The target is peptide methionine sulfoxide reductase MsrA.

Target sequence: MQTIILGGGCFWCTESVFSHVKGVIDVTSGYMGGDEVTANYKAVCGGDTGHIEVIKVDFDETIIPLETVLDIFFATHDPTTQDRQGNDVGRQYASVVFYTDEAQQKPTIDRVIGKLRDEQGIKVVTEVHPAAQFFPAEDYHQDYYANNPTQSYCNFVIPPKLAKLKQYFSGFMIEQ

Starting minibinder: MKVKDMSAHDIFRLIVSYREEGEYEELLDFLDEVIDAFEDDDDDYNLYKIAYYEAVNVKRELLR

This is the structural model for those sequences.
């Protein structure tokens, strides 16, 4: 069992992707990088709290290796735009990997990023930091797309990411 | 911050936040801002026009 914290834009989107991944035990949406007093959606939405929207991913490394978790992460968001994910502009939408065990995780993180940069020529701007305090998001943000499958924005932006998961990582996808 | 300067994603999520937290006076004010900002947008598949339709529908539900 390992834990890693990933920021890849709106946590509704990243949470939906990882909730479909075999070997992922739990996915919790939340905030990291700012203070407890501003660890709420309305404050974070302003973009000036230091918080990044993240998911906390608990996974069984005997079922899915960390490298594959990271490959899915980098395939399902844009790691090339500083403090931005598409039309979502701000610090809260930064591409970030927060590791919870430097010895166990950082060599793999560096190798995956190195492959993207050196072998694929991708200008990865993803930040890599030790994890800080994780603040869970409000309960109504958890599993949002699963609980609101007809919400218009989610139906516009999430299915393309799930299609990528199915296309490139079908062996690790949970059928829903 | 002006509604026109927000991402469409932030508009949708702020509507959700106001509703779930029971802040209905703030929600109605925000919905009016969204409606005013985007009612003249003529692209029905623009994310901001989709936000306009969401704001109209939510306002209708709140005032029924």
């Amino acid at each position: 069992m390992q834990t890693i914290i990933l920021g890849g834009g709106c946590f509704w989107c990243t949470e939906s992707v990882f909730s479909h991944v075999k070997g992922v035990i739990d996915v919790t949406s939340g905030y990291m990088g700012g203070d407890e007093v501003t660890a709420n959606y309305k404050a974070v939405c302003g973009g000036d709290t230091g918080h990044i929207e993240v998911i906390k991913v608990d996974f069984d490394e005997t079922i899915i290796p960390l490298e594959t978790v990271l490959d899915i992460f980098f395939a399902t968001h844009d790691p090339t735009t500083q403090d931005r994910q598409g039309n979502d502009v701000g610090r809260q939408y930064a591409s970030v990997v927060f590791y919870t065990d430097e010895a166990q995780q950082k060599p793999t993180i560096d190798r995956v990023i190195g492959k993207l940069r050196d072998e694929q020529g991708i200008k990865v701007v993803t930040e890599v930091h030790p994890a800080a305090q994780f603040f869970p998001a409000e309960d109504y943000h958890q599993d949002y797309y699963a609980n609101n499958p007809t919400q218009s924005y989610c139906n516009f932006v999430i299915p393309p990411k799930l299609a990528k998961l199915k296309q490139y990582f079908s062996g690790f996808m949970i059928e829903q | 911050m002006k509604v026109k300067d927000m991402s469409a994603h932030d508009i949708f999520r702020l509507i959700v936040s106001y509703r779930e937290e029971g802040e209905y006076e703030e929600l109605l004010d925000f919905l009016d801002e969204v409606i005013d900002a985007f009612e003249d947008d003529d692209d029905d598949y623009n994310l901001y026009k989709i936000a306009y339709y969401e704001a109209v529908n939510v306002k209708r539900e709140l005032l029924r």

All structures here, and all verdicts on whether an edit helps, harms or preserves binding, come from computation rather than measurement.

Problem: The binder's Phe12, in its first helix, rests against the target's Tyr153. Is F12V likely to hurt the interaction?

Solution: No, it is predicted to help, and this variant becomes the reference, the best design so far and the base for further edits. Val12 still touches Tyr153, while Ile50 in the binder's third helix now reaches the target's Ser152 and Tyr153. The smaller side chain probably lets that helix settle closer.

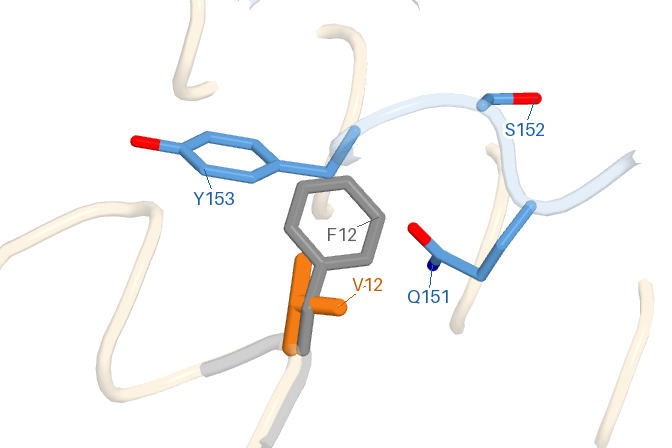
F12V beside the target's Gln151, Ser152 and Tyr153, with the old side chain gray, the new one orange and target residues blue. Throughout, dashed lines are the polar contacts of just the one model drawn; the text counts only contacts that most of the models share.

Problem: Glu23, in a binder loop, forms a salt bridge with the target's Lys42. Does E23K make the binder stickier?

Solution: No, it is modelled as less sticky, so Glu23 stays. Lys23 only grazes Lys42, and the binder's Glu21 loses its own salt bridge to that residue. Placing a positive charge beside a target lysine likely turns attraction into repulsion.

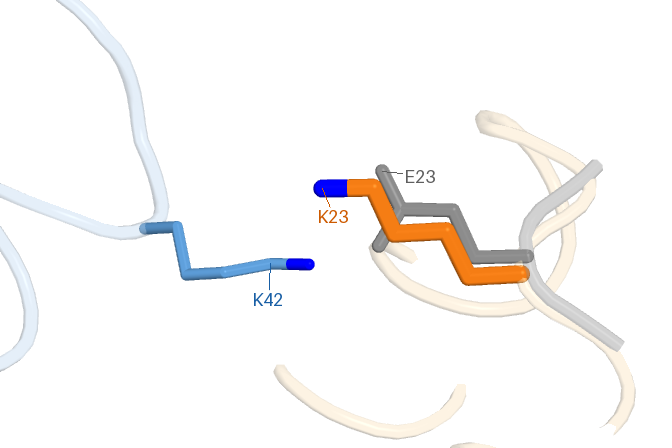
E23K with the target's Lys42.

Problem: Val16, in the binder's first helix, nestles among the target's Trp12, Tyr140 and Tyr144. Does V16A weaken or strengthen the association?

Solution: It weakens the predicted association and is dropped. Ala16 keeps only Trp12, which the binder's Val12 now touches too. A lone methyl group seems too short to fill the space between these aromatic rings.

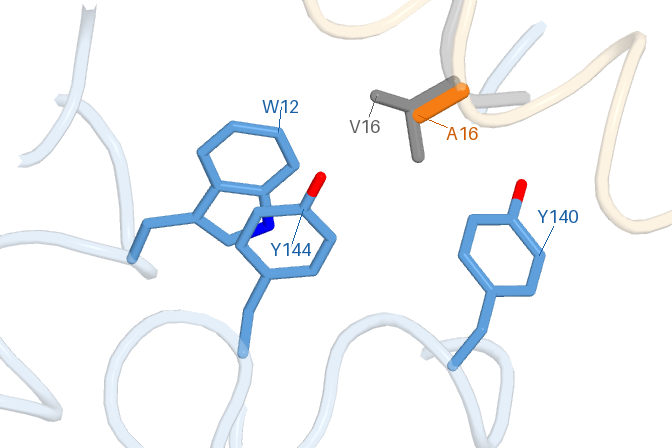
V16A with the target's Trp12, Tyr140 and Tyr144.

Problem: One turn along, the binder's Glu20 lies against the target's Tyr140. Does the E20L variant outperform the reference at binding?

Solution: No, it is predicted to underperform badly, and Glu20 remains. The variant cannot be placed on the target with confidence, so there are no reliable contacts to explain the drop. Leucine might look like a natural partner for a tyrosine ring, but that alone is a poor guide here.

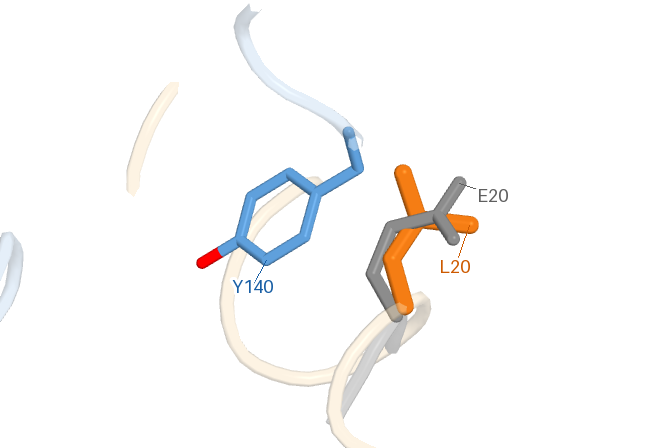
E20L with the target's Tyr140.

Problem: In the binder's first helix, Arg13 touches the target's Cys10, Trp12 and Tyr41, with a hydrogen bond to Tyr41 and a salt bridge to Glu53. The binder's Ser17 touches Tyr41 and hydrogen-bonds to Tyr140. Does a variant with R13A and S17T bind more tightly or more loosely?

Solution: More tightly, by prediction, and both edits enter the reference. Ala13 gives up the polar bonds but stays against Trp12 and Tyr41. Thr17 touches the target's Lys42 and Tyr140 and hydrogen-bonds to its His141. The binder's His9 trades the target's Asp88 for Trp12 and Tyr93, and the binder's Val12 gains Trp12. The helix may sit better without the long arginine, although neither edit can be credited separately.

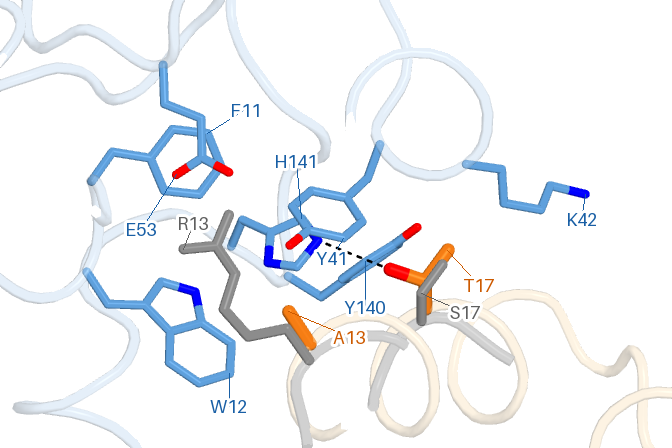
R13A and S17T with target residues including Trp12, Tyr41, Glu53, Tyr140 and His141.

Problem: Glu21, late in the binder's first helix, forms a salt bridge with the target's Lys42 and touches and hydrogen-bonds to Tyr140, but sits near the like-charged Glu138. If the binder carried E21K, would binding get stronger?

Solution: No, it would be expected to weaken, so the reference stands. Lys21 merely lies against Lys42, with no salt bridge or hydrogen bond. Those losses apparently outweigh any relief from removing a negative charge near Glu138.

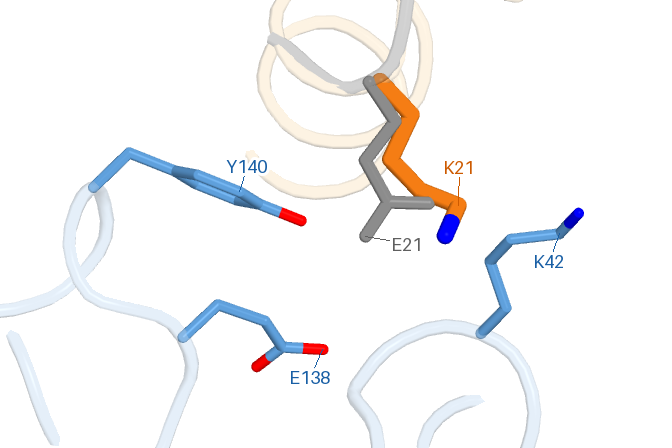
E21K with the target's Lys42, Glu138 and Tyr140.

Problem: His9, early in the binder's first helix, is surrounded by the target's Cys10, Trp12, Tyr93 and Tyr153. Is H9F likely to hurt the interaction?

Solution: No, the prediction is that it helps, and it joins the reference. Phe9 keeps those neighbors and adds the target's Phe11 and Tyr41. A nonpolar ring plausibly suits this aromatic pocket better than histidine, whose nitrogens prefer water or hydrogen-bonding partners.

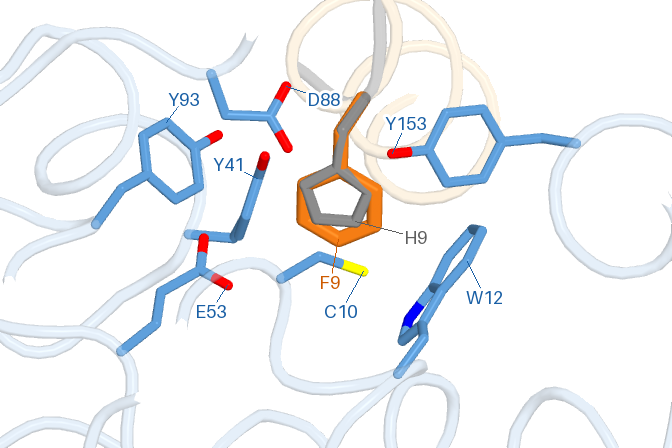
H9F with target residues including Cys10, Trp12, Tyr41, Tyr93 and Tyr153.

Problem: Next door, the binder's Asp10 touches the target's Cys45 and Tyr93 and hydrogen-bonds to the latter. Does D10F make the binder stickier?

Solution: No, it is computed to be far less sticky and is discarded. Phe10 lies against the target's Tyr41 and Cys45 but loses Tyr93 altogether. Its side chain cannot supply the hydrogen bond, and it is probably too bulky for this spot.

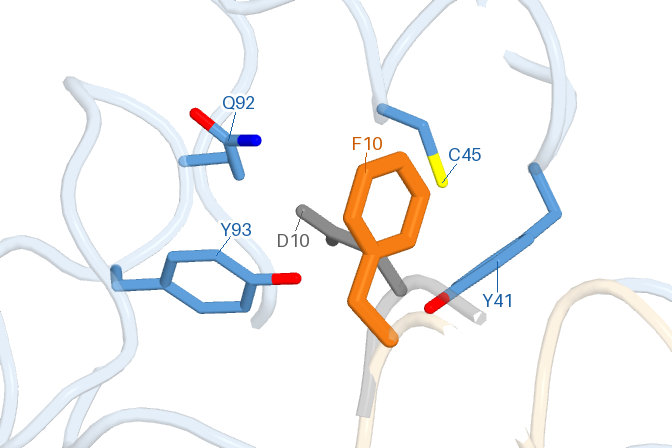
D10F with the target's Tyr41, Cys45, Gln92 and Tyr93.

Problem: Back in the binder's loop, Glu23 is still paired with the target's Lys42. Does E23D weaken or strengthen the association?

Solution: Neither, according to the prediction, and the reference keeps Glu23. Asp23 makes the same salt bridge with a shorter side chain. Together with E23K, this suggests that charge matters more than length here.

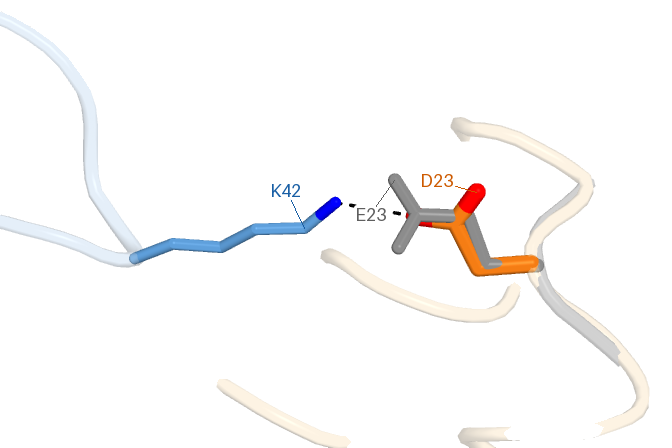
E23D with the target's Lys42.

Problem: The binder's Phe9 occupies the pocket lined by the target's Cys10, Phe11, Trp12, Tyr41, Tyr93 and Tyr153. Does the F9I variant outperform the reference?

Solution: No, they are predicted to perform alike, so Phe9 stays. Ile9 loses Phe11 and Tyr41 but picks up the target's Asp88. The binder's Ser7 moves its hydrogen bond from Asp88 to the backbone of the target's Val89. Elsewhere, the binder's Leu47 gains the target's Asn87, and the binder's Tyr18 leaves the target's Lys42. The pocket seems to want nonpolar bulk, with or without a ring.

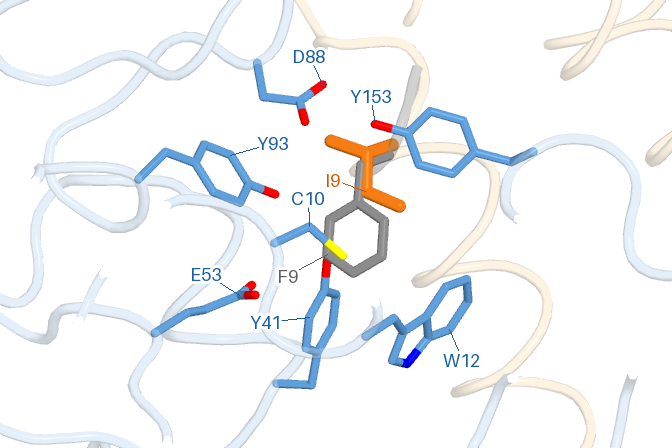
F9I with target residues including Cys10, Trp12, Asp88, Tyr93 and Tyr153.

Problem: Met1, at the binder's tip, only brushes the target's Cys45 and Gly46. Does the M1Q variant bind more tightly or more loosely?

Solution: Neither; it is expected to bind about as well and is not adopted. Gln1 makes no lasting contact with the target, so this position probably contributes little.

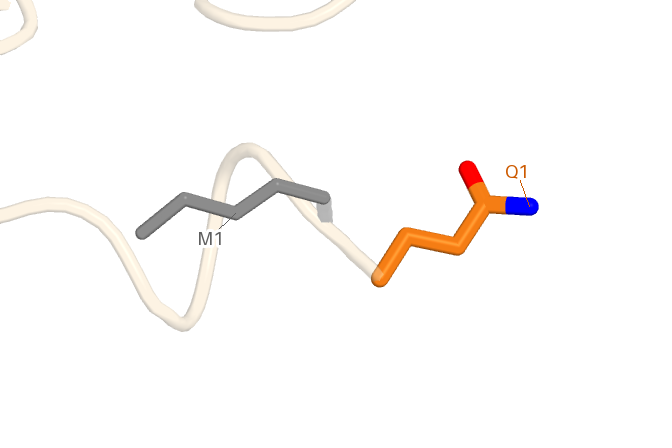
M1Q, with the old binder laid onto the new pose and no target residue close enough to draw.

Problem: Ala8, at the start of the binder's first helix, makes only glancing contact with the target's Asp88 and Tyr153. If the binder carried A8F, would binding get stronger?

Solution: No, modelled binding would weaken instead, and Ala8 stays. Phe8 does reach Tyr153, but the binder's Leu47 and Ile50 both lose that residue, and Ile50 also loses the target's Ser152. The ring appears to gain its contact by crowding out the third helix.

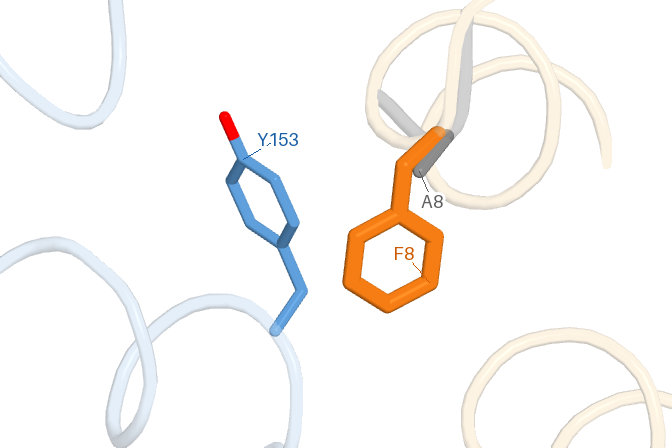
A8F with the target's Tyr153.

Problem: Leu14, in the binder's first helix, leans on the target's Lys42 and Cys45, while Glu54, in its third, just skims the target's Gln151. Are L14K and E54D together likely to hurt the interaction?

Solution: Yes, the pair is predicted to hurt, and neither is kept. Lys14 only grazes the target's Tyr41 and Cys45, and Asp54 remains marginal. The binder's Tyr18 loses Lys42, though its Asp10 gains a hydrogen bond to Tyr41 and its Leu47 reaches the target's Asn87. Replacing a nonpolar contact with a positive charge near Lys42 is a plausible cause, but the edits are not tested apart.

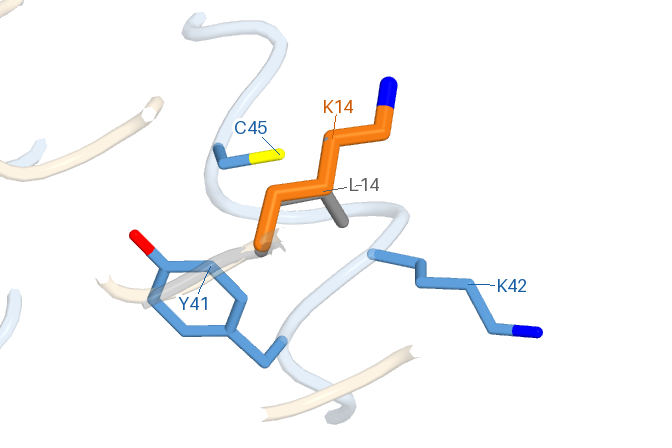
L14K with the target's Tyr41, Lys42 and Cys45.

Problem: The binder's Phe9 sits in the target's aromatic pocket, and its Leu14 covers the target's Lys42 and Cys45. Do F9H and L14P together make the binder stickier?

Solution: No, the variant is predicted to be much less sticky and is set aside. No trustworthy bound structure emerges. Histidine has already fared worse than phenylalanine at position 9, and proline, which lacks a backbone NH, tends to break helices. Either or both could be responsible.

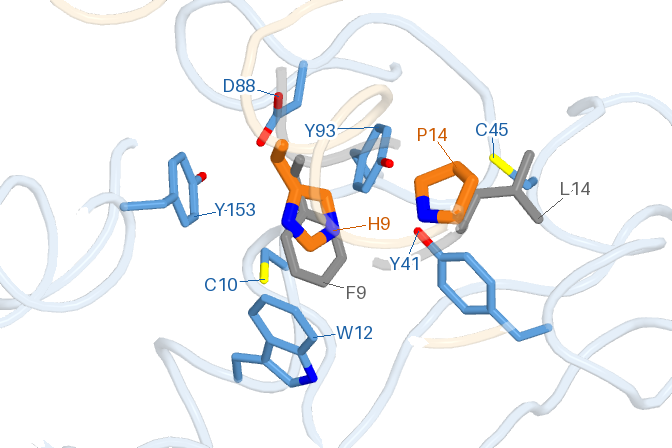
F9H and L14P with target residues including Trp12, Tyr41, Cys45, Tyr93 and Tyr153.

Problem: The binder's Asp10 still touches the target's Cys45 and Tyr93, hydrogen-bonding to Tyr93. Does D10S weaken or strengthen the association?

Solution: It strengthens the computed association and becomes part of the reference. Ser10 lets go of Cys45 but keeps the hydrogen bond. The binder's Ser7 now rests against Tyr93, and its Asn46 reaches the target's Phe156. Alongside D10F, this suggests a tight spot suited to a small polar group, perhaps best without a charge.

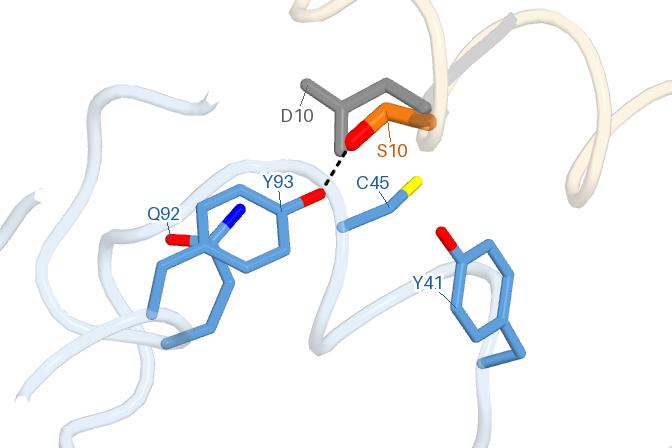
D10S with the target's Tyr41, Cys45, Gln92 and Tyr93.

Problem: Ser7, in the loop before the binder's first helix, touches and hydrogen-bonds to the target's Asp88 and Tyr93. Does the S7R variant outperform the reference?

Solution: No, it falls far behind in predicted binding, so Ser7 stays. Arg7 touches Tyr93 but loses the hydrogen bonds and forms no salt bridge with Asp88. The binder's Phe9 slips off the target's Tyr41 and Tyr93, and its Asn46 leaves the target's Phe156. New contacts, such as the binder's Tyr48 with the target's Gln85, do not compensate. Arginine's bulk likely unseats this end of the helix.

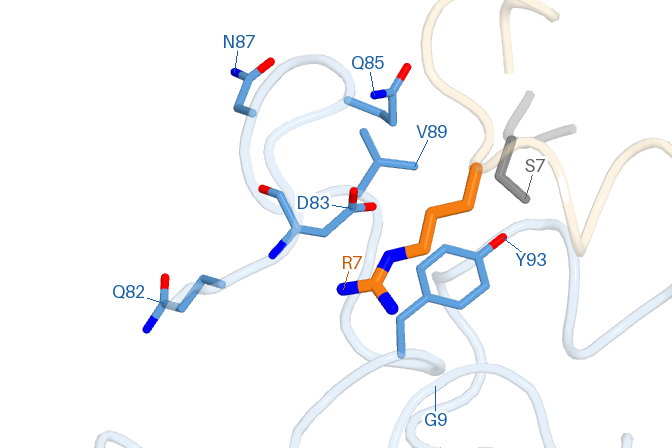
S7R with target residues including Gln85, Asn87, Val89 and Tyr93.

Problem: The binder's Ala8 is still only just within reach of the target's Asp88 and Tyr153. Does the A8I variant bind more tightly or more loosely?

Solution: Neither; predicted binding is about equal, and the reference is unchanged. Ile8 meets Tyr153, but the binder's Leu47 loses it and the binder's Asn46 loses the target's Phe156. As with A8F, extra bulk seems to compete with the third helix, though here the exchange looks even.

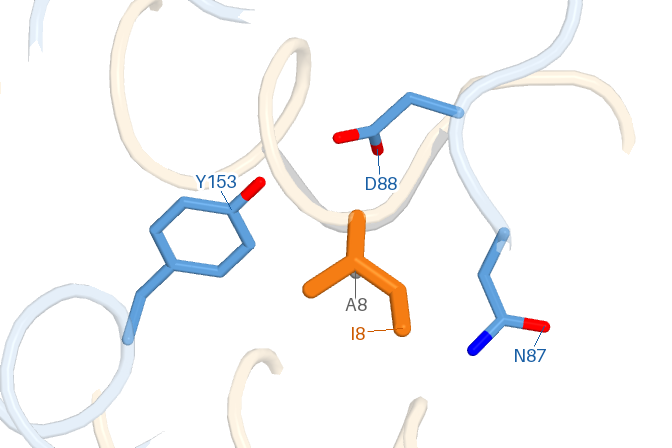
A8I with the target's Asn87, Asp88 and Tyr153.

The best design overall carries H9F, D10S, F12V, R13A and S17T. It is predicted to bind far better than the starting minibinder, with a confidently modelled interface.

Final sequence: MKVKDMSAFSIVALIVTYREEGEYEELLDFLDEVIDAFEDDDDDYNLYKIAYYEAVNVKRELLR

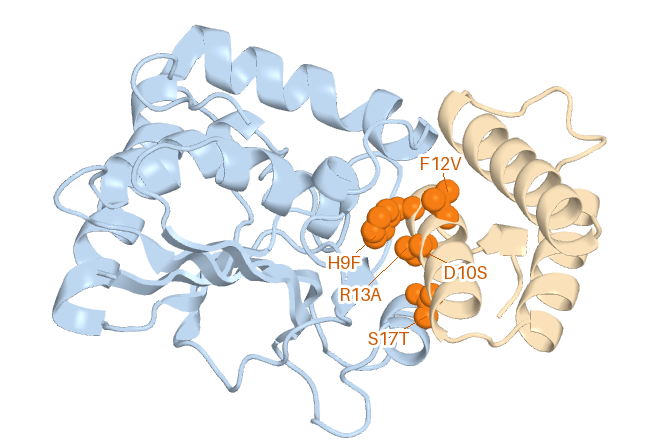
The whole final complex, with the target pale blue, the binder pale orange and side chains that differ from the start as orange spheres.

So what does MsrA want from a binder? The predictions favor a helix that fits closely against its aromatic residues. Binder position 9 needs nonpolar bulk, phenylalanine or isoleucine, for the pocket around the target's Cys10, Trp12, Tyr93 and Tyr153. Valine suits binder positions 12 and 16, both against Trp12, while Ala13 and Thr17 are favored as a pair. Small polar residues do best at binder positions 7 and 10, where serines hydrogen-bond to the target's Tyr93 and Ser7 also holds Asp88.

Around the target's Lys42, the predictions favor acids at binder positions 21 and 23, with leucine retained at 14. The binder's Glu20 is worth keeping beside the target's Tyr140, although the reason is unclear. The binder's Asn46, Leu47 and Ile50 complete the interface along the target's Ser152, Tyr153 and Phe156, and they seem to need room.

The modelled results argue against positive charges near the target's Lys42, bulky side chains at binder positions 7 and 10, phenylalanine at 8, alanine at 16 and, more tentatively, proline within the first helix.